Nanobody design against small ribosomal subunit protein bS6

Target, small ribosomal subunit protein bS6 from Clostridia: MNKYELAMILSPVLDEEGRVEEVAKIQATLERFGAKIEKVDDWGKRKLAYEIKKVNEGFYSFTAFEAPADAPAEIESRMRIMENVLRYLIIRKEA

Starting nanobody, numbered sequentially along the chain: QVQLQESGGGLVQAGGSLRLSCAASGRTSSVYIMGWFRQAPGKEREFVATVLLAFGYPVYADFVKGRFTLSRDNAKNMVYLQMNSLKPEDTAVYYCGADRGVRIREDPEDYDYWGQGTQVTVSS

None of these binders has been made or assayed, so every structure and outcome is a computed prediction.

1. Round 1 applies L53→E/E106→R/E109→A to the starting design, our first reference. In the binder's CDR3 loop, E106 lies against target W43 and forms a salt bridge with target R46, while L53 and E109 have no steady partner. Computed binding goes down, and the reference is kept. The variant cannot be placed reliably on the target. Reversing the charge beside target R46 is a tempting explanation, but three simultaneous substitutions cannot establish it.

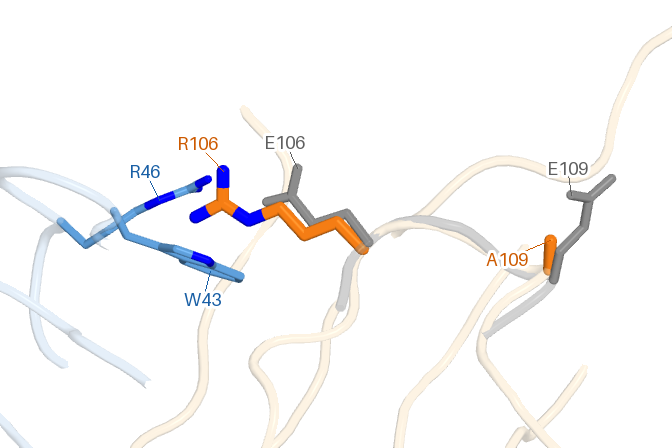
E106→R/E109→A near target W43 and R46, with the variant laid onto the earlier pose, old side chains in gray, new ones in orange and target residues in blue. Throughout, dashed lines are the polar contacts of just the one model drawn; the description keeps to bonds found in a majority of the models.

2. Round 2 tries F55→Y/Y57→M/E106→V. Binder F55, in CDR2, sits among target A7, M8, I9, Y60, R87, Y88 and L89. Binder Y57 touches target I9, L48, A49 and I52 and hydrogen-bonds with Y60 and R87, while binder E106 pairs with target R46. The variant is predicted to bind much more weakly. Its position is uncertain, though an added hydroxyl in the largely nonpolar surroundings of F55 is one possible cost.

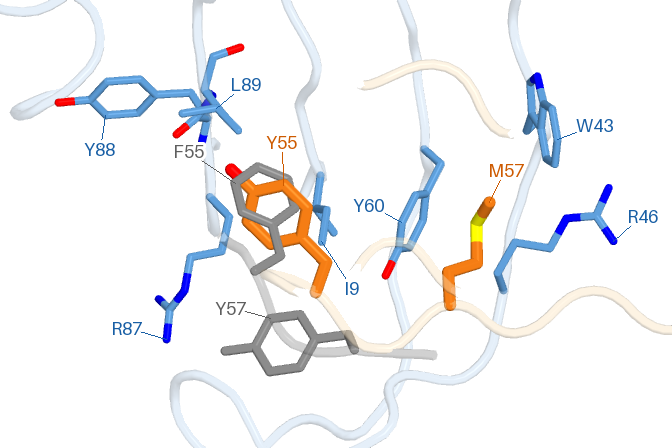
F55→Y/Y57→M with target I9, W43, R46, Y60, R87, Y88 and L89.

3. Round 3 makes L53→E/P58→M/E106→R. Binder P58 rests on target A49, L53 has no steady contact, and E106 meets target W43 and R46. Computed binding goes up sharply, and this design becomes the reference. M58 stays on target A49, and R106 stays on target W43 despite the like charge of R46 nearby. Binder E53 and A54 gain backbone hydrogen bonds to target Y50, binder Y32 reaches target L89, and binder L52 reaches target Y60, while binder Y57 loses its earlier hydrogen bonds. The difference from round 1 is having M58 and keeping E109, so either could matter. Removing proline's backbone restraint may let CDR2 settle differently.

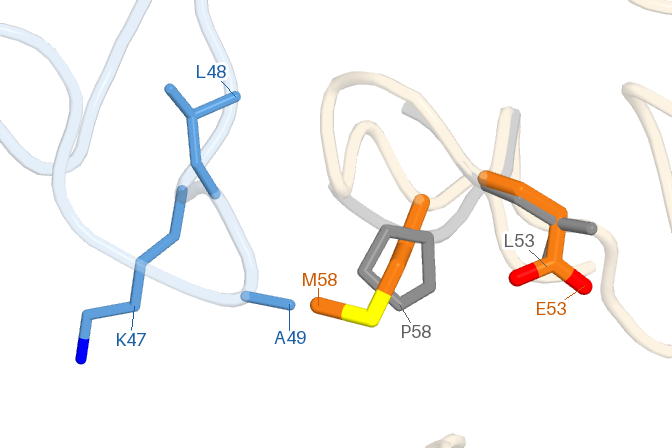
P58→M/L53→E near target K47, L48 and A49, with the earlier binder laid onto the variant's pose.

4. Next comes A54→V/V102→L/E109→A. The backbone of binder A54 hydrogen-bonds to target Y50 and R87. Binder V102 touches target E5, A7, F62 and I91, with backbone bonds to E5 and Y60, and binder E109 has no regular partner. The design ranks far worse and is set aside. No dependable structure emerges to show why. A branched valine at 54 might crowd CDR2, but the other substitutions cannot be excluded.

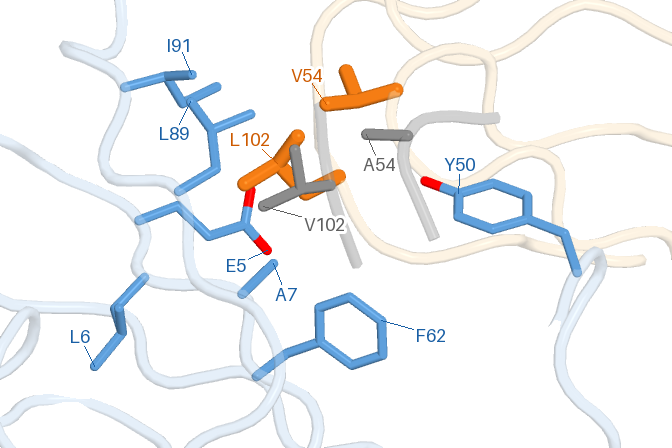
V102→L/A54→V with target E5, A7, Y50, F62, L89 and I91.

5. Round 5 introduces Y57→L/G101→S/V102→L. Binder Y57 now lies against target I9, W43, R46, L48 and Y60, hydrogen-bonding to R46 and the G44 backbone. Binder G101 only grazes target E5, I91 and K93, and V102 sits as in round 4. The variant is predicted to bind more tightly and becomes the reference. L57 contacts target R46 and Y60, S101 hydrogen-bonds to target E5, and L102 keeps valine's contacts while extending to target L89. The binder's R100 backbone also bonds to target K93. Fuller nonpolar packing and the new hydrogen bonds plausibly contribute, and L102 is evidently tolerable in this combination.

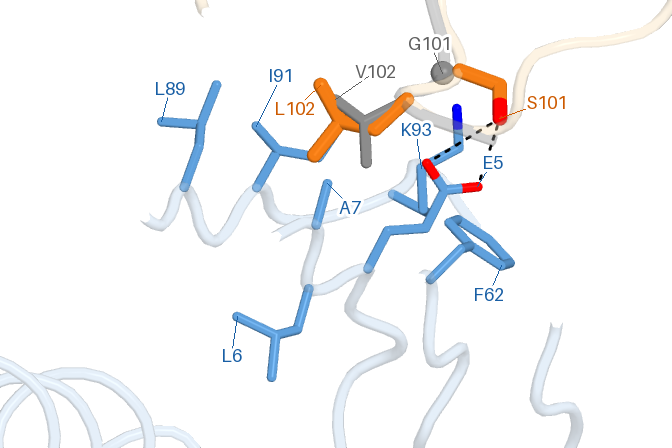
V102→L/G101→S with target E5, A7, F62, L89, I91 and K93.

6. Round 6 tests F55→Y/R100→E/L102→R. Binder F55 occupies the patch around target I9 and Y88, R100 bonds through its backbone to target K93, and L102 covers target A7, F62, L89 and I91. Computed binding goes down steeply, so the reference stands. The model finds no trustworthy arrangement. Burying arginine's charge on the nonpolar surface under position 102 is probably expensive, although its share of the loss is unknown.

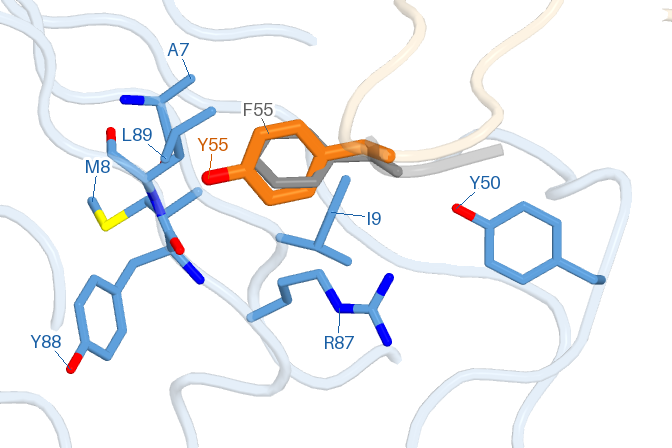
F55→Y among target A7, M8, I9, Y50, R87, Y88 and L89, with the variant laid onto the earlier pose.

7. Consider G56→D/R100→K/R103→F. The backbone of binder G56 hydrogen-bonds with target A49 and Y50, and that of R100 with target K93. Binder R103 forms a salt bridge with target D41 and lies against F62 and the like-charged K39. Computed binding is about unchanged, and the reference is retained. F103 spreads over target E5, K39, D41, F62, T63 and A64, and K100 keeps the backbone bond. D56 touches target A49 and Y50, but the hydrogen bonds to that loop from binder positions 53, 54 and 56 disappear. Broader packing may offset the lost polar interactions.

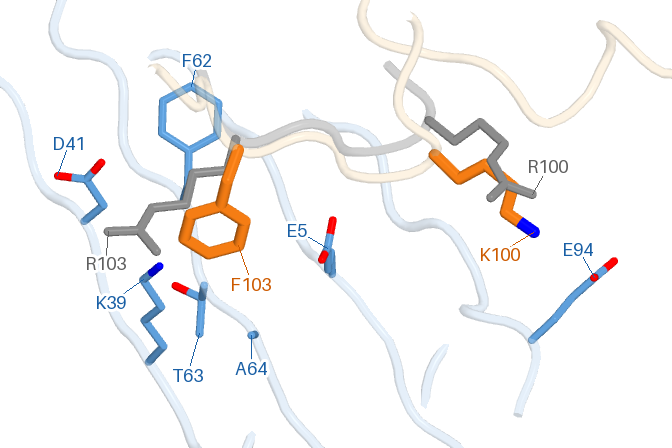
R103→F/R100→K with target E5, K39, D41, F62, T63, A64 and E94.

8. Round 8 makes E53→L/S101→G/L102→T. Binder E53 has a backbone bond to target Y50, S101 bonds to target E5, and L102 spans the surface from target F62 to L89. This variant ranks far worse and is dropped. Its contacts cannot be assigned with confidence. Glycine has no hydroxyl to offer target E5, and threonine is shorter and more polar than leucine, so CDR3 may lose both kinds of support.

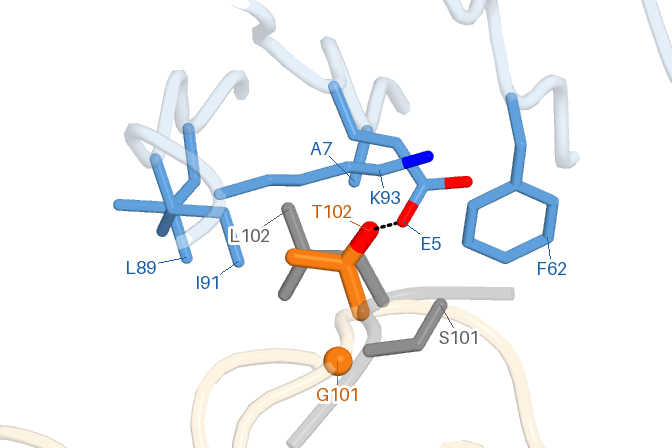
L102→T/S101→G with target E5, A7, F62, L89, I91 and K93.

9. The substitutions in round 9 are Y32→I/G56→L/L57→W. Binder Y32, in CDR1, leans on target L89 and I91, G56 bonds to target A49 and Y50, and L57 touches target R46 and Y60. The design is predicted to bind much more weakly than the reference. No clear binding mode is found. Enlarging two adjacent CDR2 residues could disturb the backbone pairing with the target loop, and losing the ring at 32 could add to the cost.

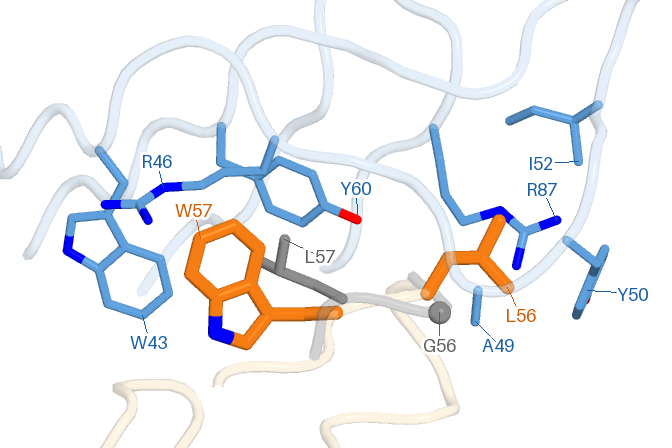
L57→W/G56→L with target W43, R46, A49, Y50, I52, Y60 and R87.

10. Round 10 tries Y32→I/L57→F/R100→E. Binder Y32 contacts target L89 and I91, L57 contacts target R46 and Y60, and the R100 backbone bonds to target K93. Computed binding goes down by a large margin. Without a reliable complex, the cause stays open. Y32→I is shared with round 9 and R100→E with round 6, and the earlier tyrosine shows that position 57 can hold a ring in some settings.

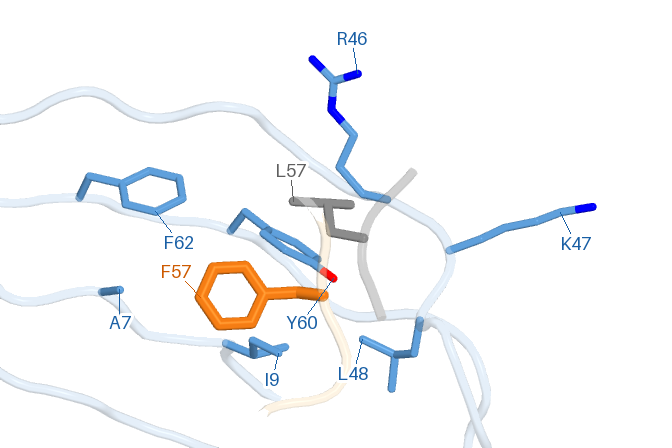
L57→F with target A7, I9, R46, K47, L48, Y60 and F62.

11. Now take A54→D/L102→K/R103→I. Binder A54 makes backbone bonds to target Y50 and R87, L102 lies on the target's nonpolar strand residues, and R103 pairs with target D41. The result ranks far worse than the reference. Its placement is unresolved. As in round 6, a charge replaces leucine at 102, which probably suits that surface poorly, and isoleucine at 103 cannot form the salt bridge.

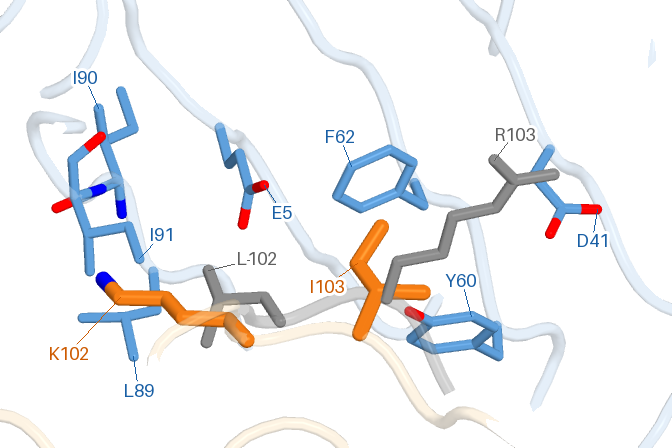
L102→K/R103→I near target E5, D41, Y60, F62, L89 and I91, with the variant laid onto the earlier pose.

12. Round 12 combines F55→Y/L102→T/E109→A. Binder F55 and L102 cover neighboring patches that share target A7 and L89, whereas binder E109 makes no lasting contact. Computed binding goes down sharply, and nothing is carried forward. The modelled complex is too uncertain to read. Both interface substitutions add a hydroxyl, which may have to shed water without finding a hydrogen-bond partner in return.

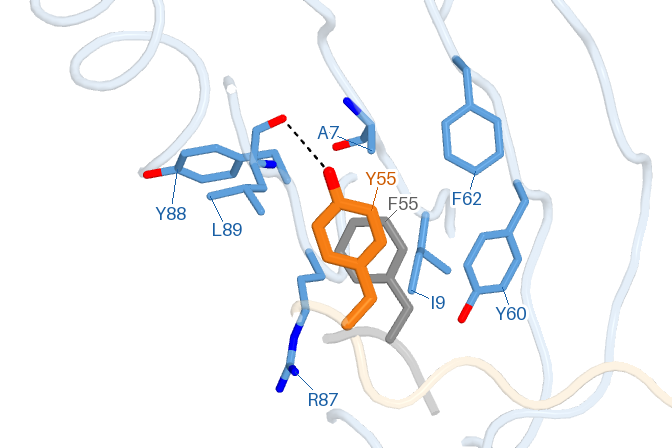
F55→Y with target A7, I9, Y60, F62, R87, Y88 and L89.

13. Round 13 changes consecutive CDR2 residues with F55→Y/G56→F/L57→G. Binder F55 sits by target I9 and Y88, G56 pairs with the backbone of target A49, and L57 meets target R46 and Y60. This design is predicted to bind far more weakly and is not kept. It has no well-defined position on the target. Adding bulk at 56 while removing the side chain at 57 plausibly reshapes the loop that presents residue 55.

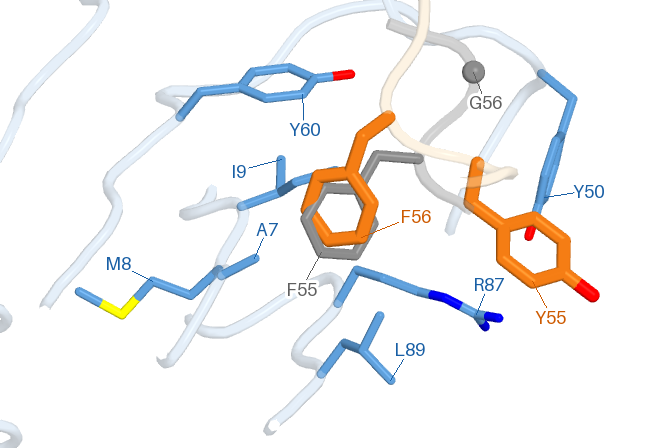
F55→Y/G56→F with target A7, M8, I9, Y50, Y60, R87 and L89.

14. Round 14 applies G56→N/D99→S/R105→S. Binder G56 makes backbone bonds with target A49 and Y50, while binder D99 and R105 have no steady target contact. Computed binding goes up, making this the reference. N56 preserves the backbone pairing with target A49 and rests against Y50. Binder R106 regains contact with target W43, though binder E53 and A54 lose their bonds to target Y50. The asparagine's packing may help, but the contacts do not explain what, if anything, the serines contribute.

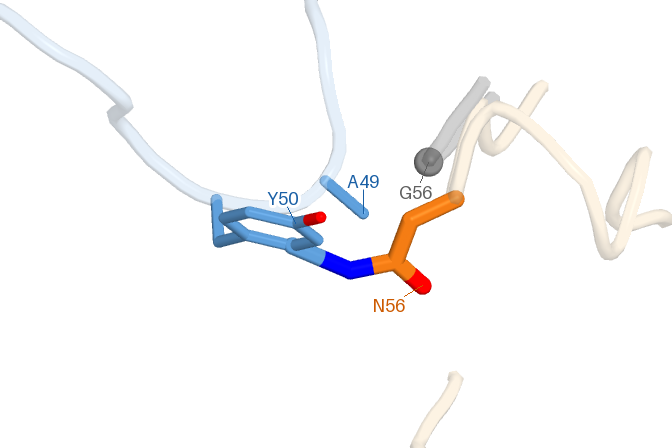
G56→N beside target A49 and Y50.

15. Next is F55→I/L102→Q/R103→K. Binder F55 touches target A7, M8, I9, R87, Y88 and L89, L102 covers the adjoining patch, and R103 pairs with target D41. The variant ranks far worse, leaving the reference in place. No convincing complex is predicted. Lysine keeps the charge at 103, so suspicion falls mainly on the loss of a flat ring at 55 and the arrival of a polar amide at 102.

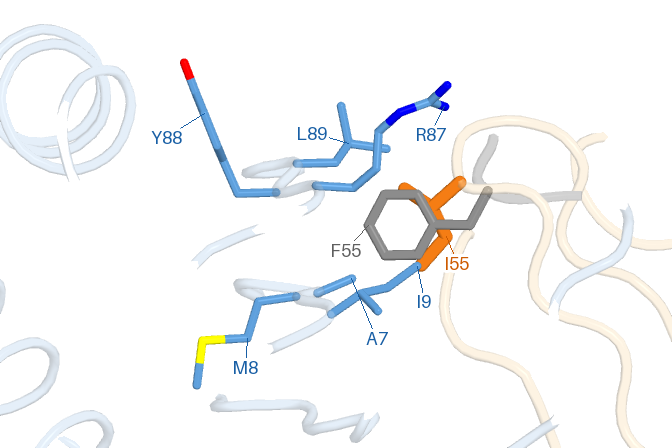
F55→I among target A7, M8, I9, R87, Y88 and L89.

16. Round 16 tests Y32→W/L52→Y/L57→I. Binder Y32 touches target I91, L52 touches target Y60, and L57 lies against target R46, L48 and Y60. Computed binding goes down greatly. W32 adds target L89, Y52 stays on target Y60, and binder F55 gains contact with that same tyrosine. However, I57 loses target R46, and binder I104 loses its backbone bond to target Y60. The fit around Y60 may be disturbed, but such modest changes do not fully explain so large a drop.

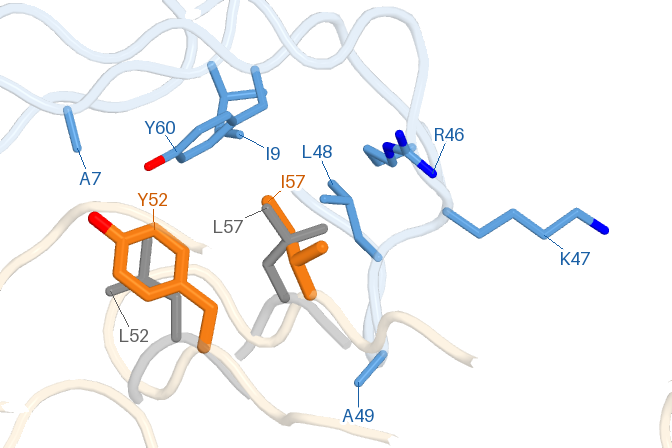
L57→I/L52→Y with target A7, I9, R46, L48, A49 and Y60.

17. Round 17 makes N56→D/V59→P/R103→H. Binder N56 engages target A49 and Y50, V59 rests on target W43, and R103 lies on target K39 and F62 while pairing with D41. The design is predicted to bind more weakly, so the reference holds. D56 has no steady contact, P59 remains on target W43, and H103 keeps target F62 but makes a hydrogen bond to D41 in place of the salt bridge. As in round 7, aspartate at 56 accompanies loss of the pairing with target A49, perhaps now without broader packing at 103 to compensate.

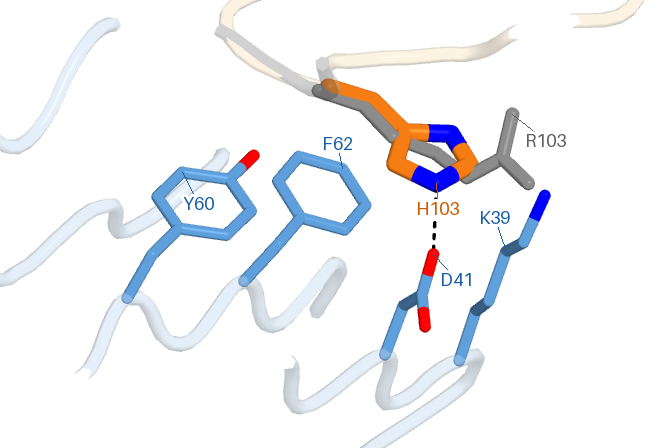
R103→H with target K39, D41, Y60 and F62.

18. Round 18 introduces L52→F/A54→F/F55→Y. Binder L52 contacts target Y60, A54 only brushes target R87 and L89, and F55 bridges the target strands carrying A7 to I9 and R87 to L89. The variant ranks worse and is set aside. F52 has no steady partner, F54 lies on target L89, and Y55 retains only target A7 and I9. Residue 55 thus loses one strand, possibly because of its hydroxyl or because the new ring at 54 displaces it.

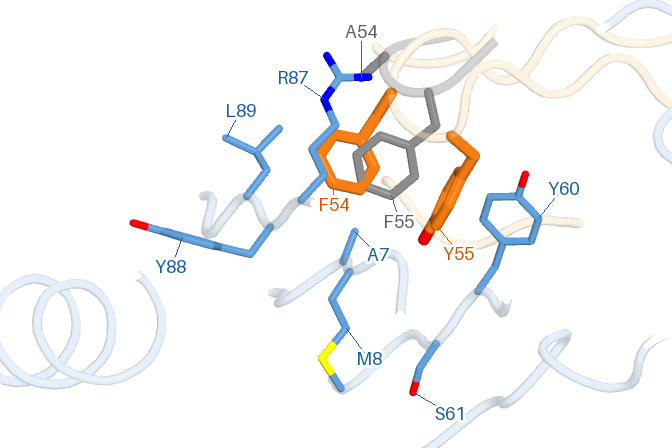
F55→Y/A54→F with target A7, M8, Y60, S61, R87, Y88 and L89.

19. Round 19 tries Y32→D/F55→Y/L57→I. Binder Y32 leans on target I91, F55 bridges the same target strands, and L57 touches target R46, L48 and Y60. Computed binding goes down steeply, and the reference is unchanged. The binder cannot be located with any certainty. A carboxylate is probably a poor neighbor for target I91, and both other substitutions also appear in earlier losses.

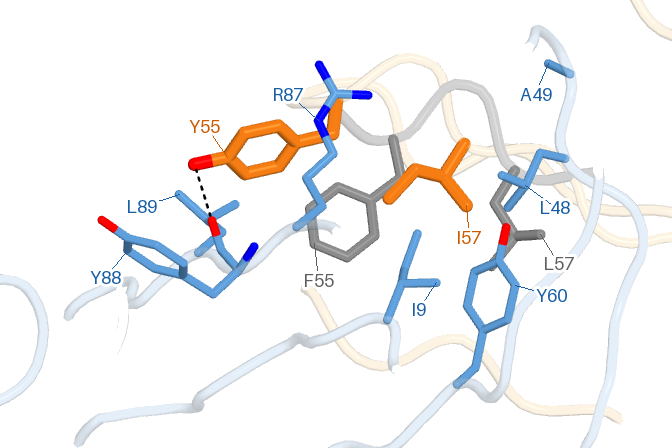
F55→Y/L57→I with target I9, L48, A49, Y60, R87, Y88 and L89.

The best design overall comes from round 14 and carries L53→E/G56→N/Y57→L/P58→M/D99→S/G101→S/V102→L/R105→S/E106→R, accumulated in rounds 3, 5 and 14. It ranks far better than the start, and its interface is predicted with confidence.

Final sequence: QVQLQESGGGLVQAGGSLRLSCAASGRTSSVYIMGWFRQAPGKEREFVATVLEAFNLMVYADFVKGRFTLSRDNAKNMVYLQMNSLKPEDTAVYYCGASRSLRISRDPEDYDYWGQGTQVTVSS

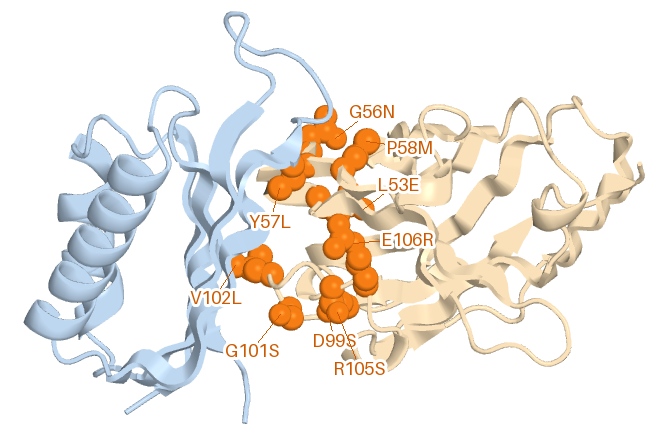
The whole final complex, with the target in pale blue, the binder in pale orange and side chains that differ from the start as orange spheres.

What does this target want from a binder? Substitutions always come in groups here, so preferences at single positions are inferences. The predictions chiefly favor nonpolar cover for the target's strands: phenylalanine at binder position 55, over target A7 to I9 and R87 to L89, and leucine at 102, over target A7, F62, L89 and I91. Around these, they favor keeping binder Y32 on target I91, binder L52, L57 and I104 around target Y60, binder M58 on target A49, and binder V59, I104 and R106 on target W43.

The favored polar contacts rely heavily on the binder's backbone, which bonds from position 56 to target A49, from 100 to target K93, from 102 to target E5 and Y60, and from 104 to target Y60. Asparagine or glycine at 56 preserves the first of these. Among side chains, the predictions favor a small hydrogen-bond donor at 101 for target E5 and arginine at 103 for target D41, although phenylalanine at 103 appears in a variant that ranks about the same as its reference.

The predictions disfavor every tested combination with tyrosine or isoleucine at binder position 55, a polar or charged residue at 102, a large side chain at 56, or a replacement for Y32, L52 or L57. Variants carrying R100→E or E109→A also rank worse, for reasons the contacts leave unexplained. Overall, they favor closely fitting nonpolar side chains at the center, held by loops whose backbones can still hydrogen-bond to the target.